Designing a minibinder against SdhE

The target is the bacterial FAD assembly factor SdhE: MTTEAELNRLKWQCRRGMLELDLFLQNFLEGSYNKLPQKDQGLFAELLSNTDQDLYAWLTGQEEPSNEAFKRMVKLIRQQPKTIF

The starting design is a helical minibinder of 94 residues: HEVDEIERLFEEAVRLARSGDRAGGHATMREVYERIRDIARRHMTEADKERAQDIYLDFLYHVFFGKSKSPEPSPAERRLMRAMRDLFRRVLAQ

Computed backbone of the complex, before any changes:
């Protein structure tokens, strides 16, 4: 099993069909994911199992996840240095 | 002129999304995104880009996940549009 195959599956999962979600998730995958501890890499992958509406509301700050681990992961994604612009 | 066009596109996205053409609304917001990105890359500091991101994402949330049914922008949406217009005028005026 290769890191490339794993990364390709994540890239596929990050394609939600909403431009802004795609940009948030792609920027994080490209710029921050590899720097995470393995536990947090798994948490990111688990976060992607949530609906587009939930992810969008969380990542834009309109709502917070009730799950405390997701709350921390969303905060990390929101704090990434690169904006969608 | 560019600022006025972006504002027209915000209004068009609202109209399309709330008239049942959500795909048209999303396509219009993609054009808004590209125009903001062009201005941001040429004229904005990182802090200005963060501000523009917050405004853009809040607007998009209201349009596609908010509760308004009106084909015209809500007062909250118009406040976001004004905030973006003010940001653009400041950064383009130098």
């Amino acid at each position: 099993m290769t890191t490339e195959a794993e990364l390709n599956r994540l890239k596929w999962q990050c394609r939600r069909g909403m431009l802004e979600l795609d940009l948030f998730l792609q920027n994080f995958l490209e710029g921050s994911y590899n720097k995470l501890p393995q536990k947090d890499q798994g948490l990111f992958a688990e976060l992607l199992s949530n609906t587009d509406q939930d992810l969008y509301a969380w990542l834009t700050g309109q709502e917070e996840p009730s799950n405390e681990a997701f709350k921390r992961m969303v905060k990390l994604i929101r704090q990434q240095p690169k904006t969608i612009f | 002129h560019e600022v006025d066009e972006i504002e027209r596109l915000f209004e068009e996205a609202v109209r399309l999304a709330r008239s049942g053409d959500r795909a048209g609304g999303h396509a219009t917001m993609r054009e808004v995104y590209e125009r903001i990105r062009d201005i941001a890359r040429r004229h904005m500091t990182e802090a200005d880009k963060e501000r523009a991101q917050d405004i853009y994402l809040d607007f998009l949330y209201h349009v596609f996940f908010g509760k308004s049914k009106s084909p015209e922008p809500s007062p909250a949406e118009r406040r976001l549009m004004r905030a973006m217009r003010d940001l653009f005028r400041r950064v383009l005026a130098q």

The site combines helical target residues, including L19, E20, L23 and Y56, with loop residues such as M18, Q62 and the tail T83, I84 and F85. The binder meets it with helices 2 and 3. All structures and outcomes here are computed predictions, with nothing measured in a lab. Mutations are always in the binder, and each round is compared with the baseline, the best design so far.

1. What does E50M, in helix 3, do? It is predicted to leave binding about the same. The glutamate only grazes target T83, whereas methionine rests against it. Meanwhile, binder Q53 and Y56 lose touch with target F85, which may offset the gain. The baseline stays.

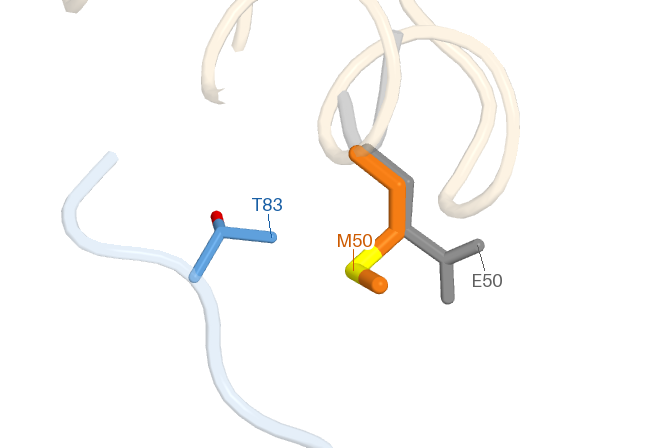
E50M beside target T83, with the old side chain in gray, the new one in orange and target residues in blue. Only one of the repeated predictions is pictured each time, with dashes for its possible hydrogen bonds; the text goes by what most predictions agree on, which may be fewer bonds.

2. What happens when Y33A removes an aromatic ring from helix 2? Predicted binding hardly changes. The tyrosine lies against target L19, L23, I84 and F85 and hydrogen bonds to the I84 backbone, while alanine just brushes F85. Binder R37 takes over the bond to I84 and binder H26 reaches target M18, so neighbors seem able to compensate. Y33 is retained.

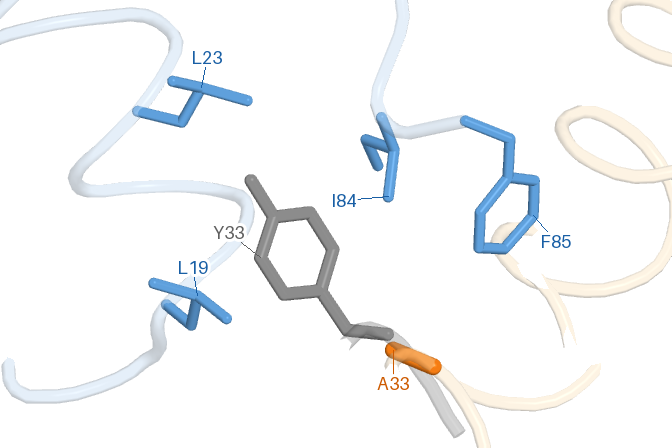
Y33A with target L19, L23, I84 and F85.

3. How do A40G and K49S fare together? They are predicted to impair binding severely. In the baseline, binder A40 touches target F85 and binder K49 touches target T83, but the variant cannot be placed reliably on the target. Glycine may loosen helix 2, and serine has little of lysine's reach, though the two effects cannot be separated. Both are dropped.

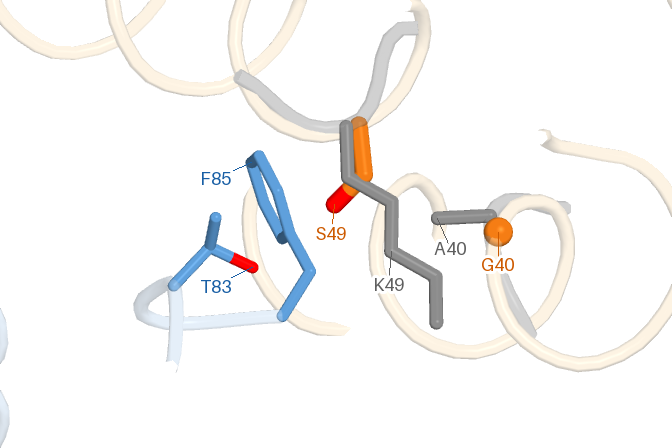
K49S and A40G laid onto the earlier design's pose, with target T83 and F85.

4. Does I36M, in helix 2, make a difference? The prediction is essentially unchanged. Both hydrophobic side chains sit against target F85, a ring that gains a contact with binder R41 and loses one with binder Y56. The position apparently accepts a branched or a flexible chain, and I36 stays.

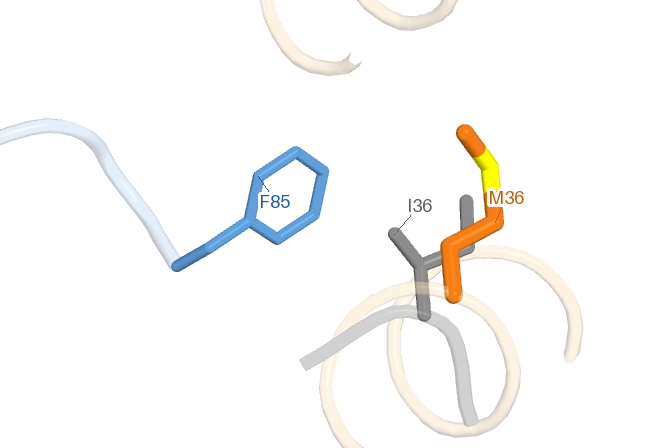
I36M with target F85.

5. What comes of pairing Y33M with L57W? The pair is predicted to impair binding. Methionine keeps target L19 and F85 but gives up L23 and I84, and binder R37 again supplies the backbone bond. Tryptophan reaches target F24 while losing its packing against target Y56 and I84. Since even alanine is tolerated at 33, the bulky tryptophan is the likelier problem, though it is not tested alone. Neither is kept.

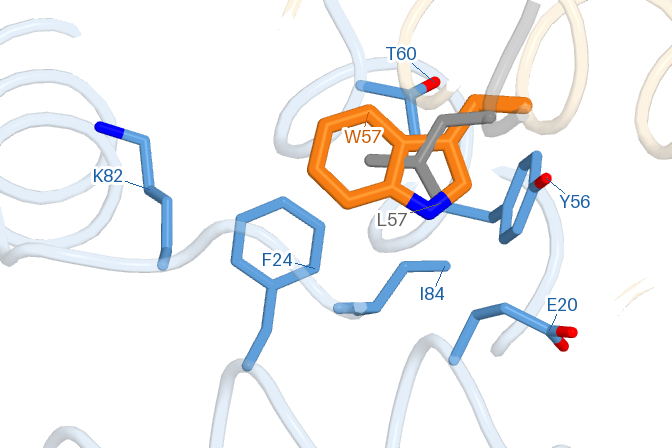
L57W with target E20, F24, Y56, T60, K82 and I84.

6. What about Q53L, in helix 3? It is predicted to impair binding greatly, leaving no trustworthy model of the complex. Binder Q53 lies along target T83, I84 and F85 and hydrogen bonds to the I84 backbone. Leucine's side chain cannot form hydrogen bonds, which suggests that this stretch of tail needs a polar partner here. The glutamine stays.

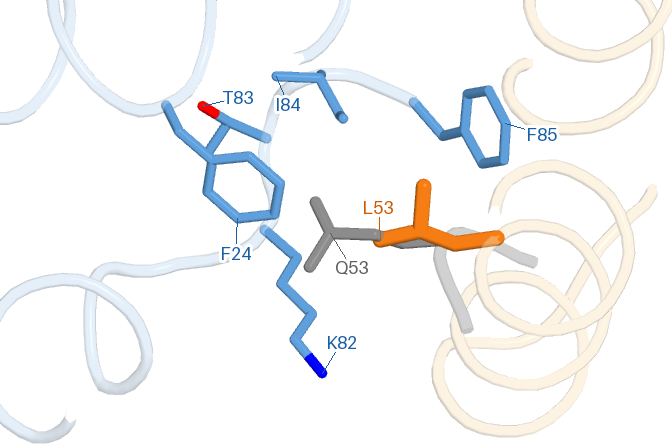
Q53L with target F24, K82, T83, I84 and F85.

7. What follows from D54K in helix 3 and L80D in helix 4? Together they are predicted to improve binding. Neither position has a lasting contact with the target, before or after, so the contacts do not explain the gain. An indirect effect on the binder's fold or charge distribution is possible. Both mutations enter the baseline.

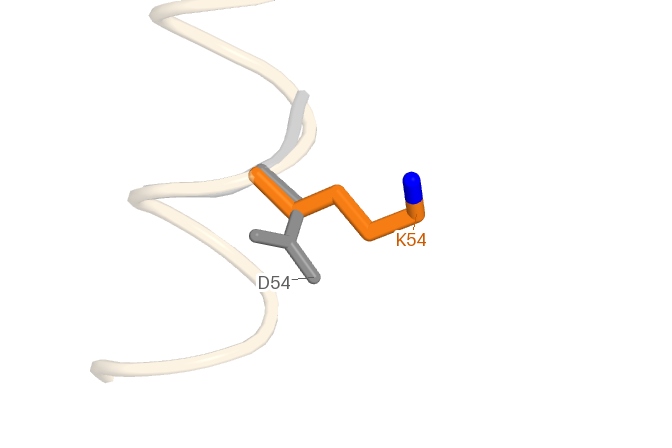
D54K, with no target residue close enough to be drawn.

8. How does the binder take A40L, E46I, E50D and Y61H? This set is predicted to impair binding sharply. Leucine still touches target F85, isoleucine loses a faint contact with target P81, and aspartate still grazes target T83. Histidine keeps target Y56 and Q62 and adds a backbone hydrogen bond to the former, but no longer covers target A57. Binder R37, L57 and L60 also lose packing. The smaller ring or crowding at 40 could be responsible, and all four are discarded.

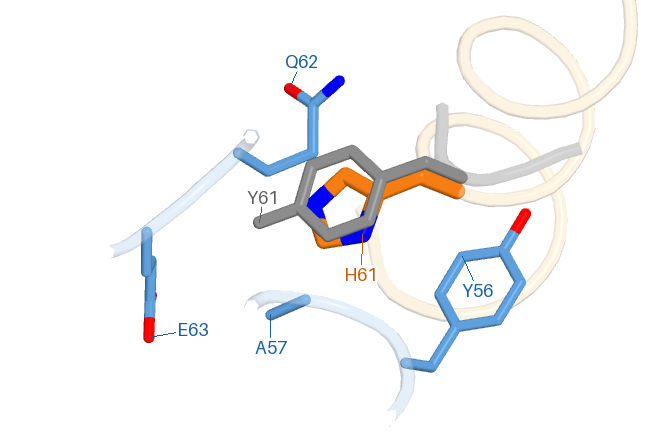
Y61H with target Y56, A57, Q62 and E63.

9. What do L57F and V63A bring to helix 3? They are predicted to improve binding. Phenylalanine keeps leucine's contacts with target E20 and T60 and the backbone hydrogen bond to target Y56. It trades packing against that tyrosine for F24 and I84, the latter missed by tryptophan in round 5. Position 63 stays off the interface, so a well-sized ring at 57 is the plausible, though unisolated, cause. Both are carried forward.

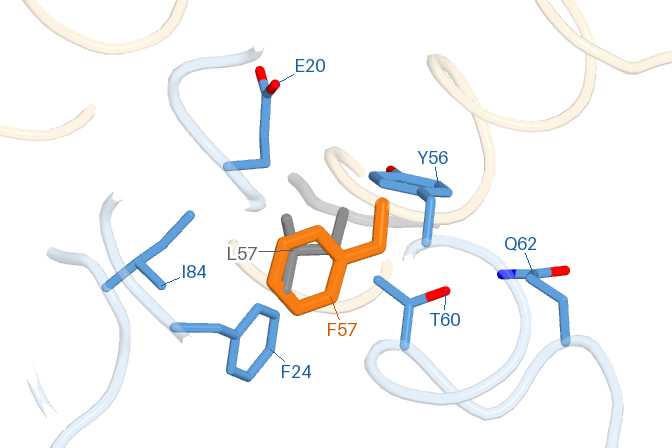
L57F with target E20, F24, Y56, T60, Q62 and I84.

10. Where do H26N, E46R, E50R and L60N lead? The combination is predicted to impair binding. N26 adds a hydrogen bond to the target G17 backbone, R46 makes no lasting contact, and R50 still meets target T83. N60 hydrogen bonds to target E20 but gives up leucine's packing against E20 and target Y56, and binder Y56 loses its own bond to E20. The new polar contacts may not repay those losses. The baseline stands.

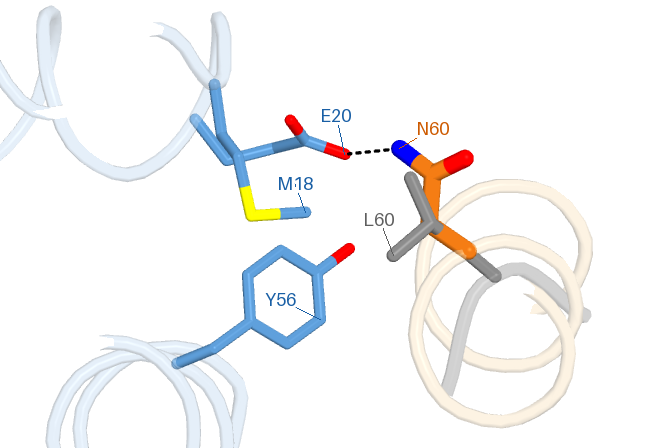
L60N with target M18, E20 and Y56.

11. And L60V on its own? It is predicted to improve binding. Valine touches the same target residues as leucine, E20 and Y56, and binder F65 now reaches target D52. A shorter side chain that remains nonpolar may let helix 3 settle more snugly, preserving the packing that asparagine lacks. V60 joins the baseline.

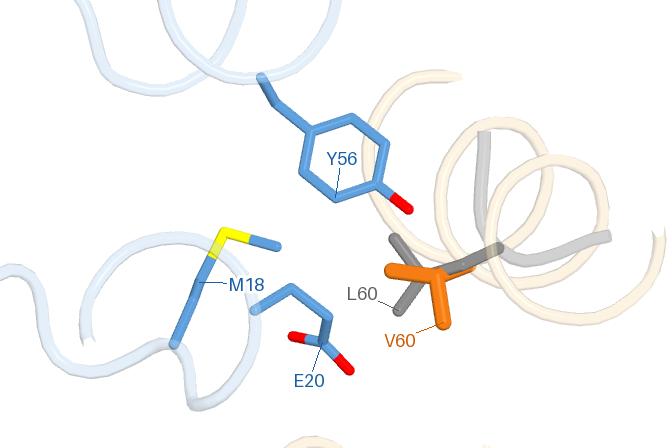
L60V with target M18, E20 and Y56.

12. What does reversing a charge with R37D do? Predicted binding stays about level. Aspartate touches target F85 as arginine does, and binder K49 shifts from target T83 to F85. With tyrosine present at 33, a positive charge at 37 seems unnecessary. The baseline keeps R37.

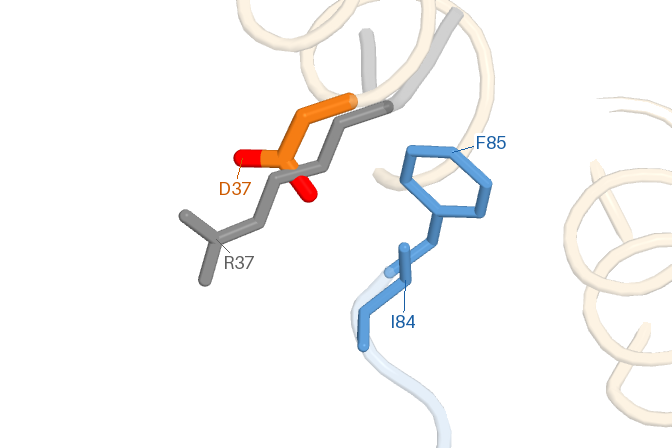
R37D with target I84 and F85.

13. What is the effect of H1S, R51E, Q53E and D58E? The group is predicted to improve binding. Positions 1 and 51 stay clear of the target, and 58 only skims target Q62 either way. Glutamate at 53 preserves all of glutamine's tail contacts, including the hydrogen bond to the target I84 backbone. The binder becomes more negative, which may matter, but the contacts offer no explanation. All four are adopted.

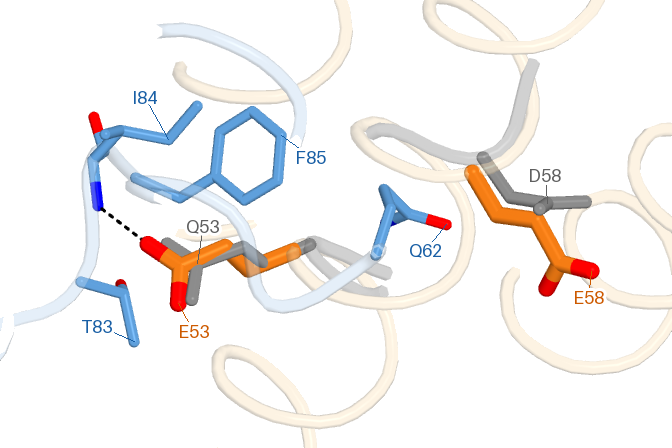
Q53E and D58E with target Q62, T83, I84 and F85.

14. How does the design respond to R30F, I36S, E53Q and Y61F? They are predicted to impair binding heavily. Positions 30, 36 and 53 keep their target partners, but phenylalanine at 61 lacks the hydroxyl that bonds to target E63. Elsewhere, binder Y33 leaves target L23, binder V60 leaves target E20, and binder Y56 loses its hydrogen bond to E20. The interface appears to loosen in several places, with no single mutation clearly to blame. None is kept.

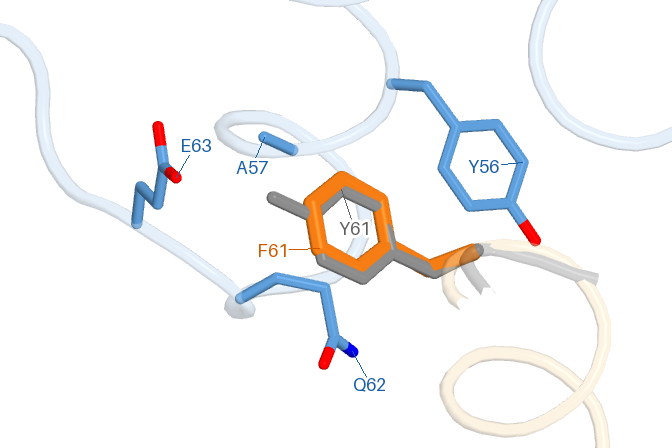
Y61F with target Y56, A57, Q62 and E63.

15. What results from R30M, E53R, Y61R and F65L? A large drop in binding is predicted. M30 still meets target L19. R61 gains a salt bridge with target E63 and a hydrogen bond to Q62 but leaves target A57, while L65 loses target Q53. R53 lets go of target T83 and I84, bonds to the F85 backbone instead, and sits near the like charge of target K82. That altered hold on the tail could outweigh the salt bridge. The baseline is unchanged.

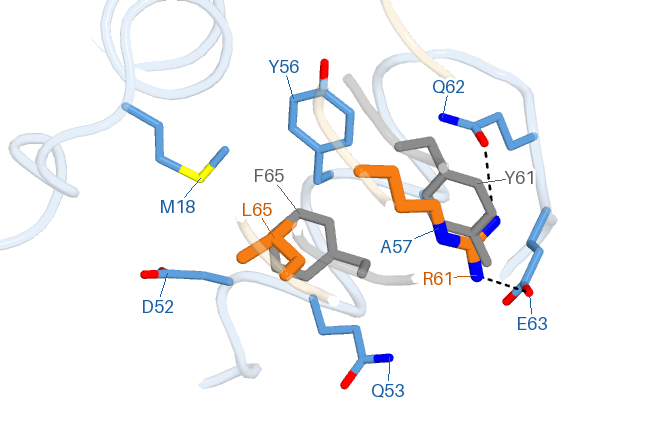
Y61R and F65L with target M18, D52, Q53, Y56, A57, Q62 and E63.

16. Does K49T, in helix 3, matter? It has little effect on predicted binding. Threonine touches target T83 and F85 just as lysine does, so neither length nor charge seems essential. This casts more suspicion on the glycine in round 3, although that round uses serine and an earlier baseline. K49 remains.

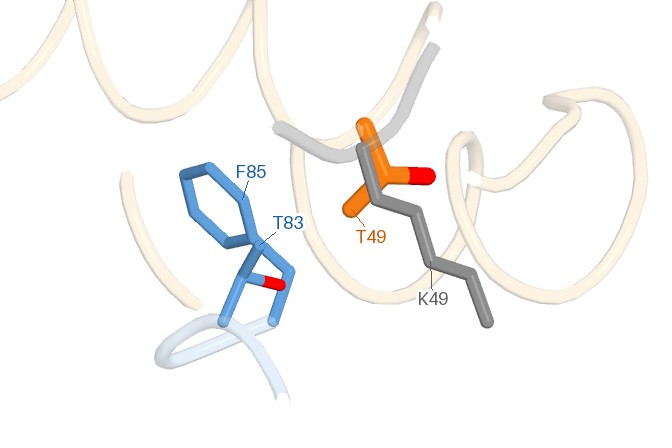
K49T with target T83 and F85.

17. What do E50P and Y56F do together? They are predicted to impair binding drastically, and the complex can no longer be modelled with confidence. In the baseline, binder E50 touches target T83, while binder Y56 lies against target E20, I84 and F85 and hydrogen bonds to E20. Proline can disrupt helix 3, and phenylalanine cannot make that side-chain bond, so either could be at fault. Both are dropped.

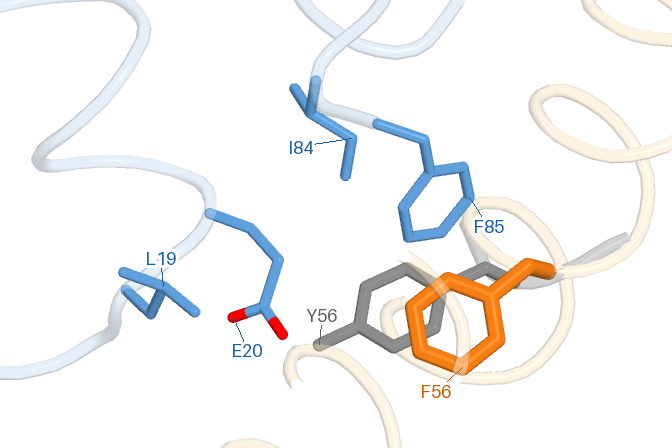
Y56F laid onto the earlier design's pose, with target L19, E20, I84 and F85.

The best design comes from round 13 and carries H1S, R51E, Q53E, D54K, L57F, D58E, L60V, V63A and L80D. It is predicted to bind far better than the start, with a confidently modelled interface: SEVDEIERLFEEAVRLARSGDRAGGHATMREVYERIRDIARRHMTEADKEEAEKIYFEFVYHAFFGKSKSPEPSPAERRDMRAMRDLFRRVLAQ

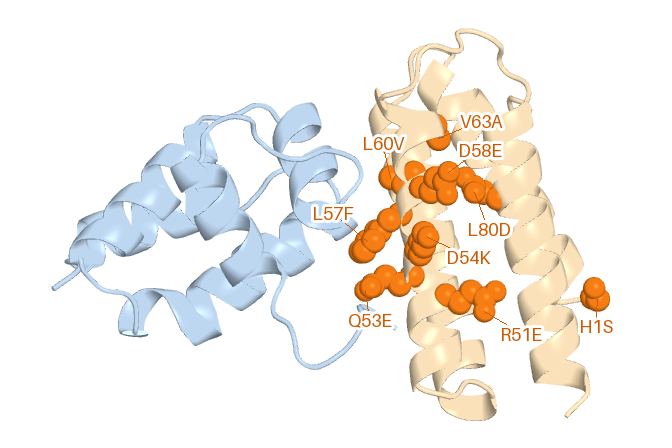
The final complex, with the target in pale blue, the binder in pale orange and side chains that differ from the start as orange spheres.

What does SdhE want from a binder? The predictions favor a helix 3 that holds the target's tail while covering target E20 and Y56. At binder position 53, they favor glutamate or glutamine bonding to the target I84 backbone. They favor a compact nonpolar valine at 60 and, less certainly, phenylalanine at 57 to reach target F24 and I84. Binder Y56 and Y61, which hydrogen bond to target E20 and E63, and binder F65, against target M18 and Y56, look worth keeping, although none is changed alone. Binder positions 33, 36, 37, 49 and 50 also line the tail, but each tolerates a substitution.

The clearest thing to avoid is leucine at 53. Arginine there, tryptophan at 57, asparagine at 60, glycine at 40 and proline at 50 are also suspect, though each appears only alongside other mutations. An extra hydrogen bond or salt bridge does not guarantee better predicted binding, and positions away from the interface can still contribute to it.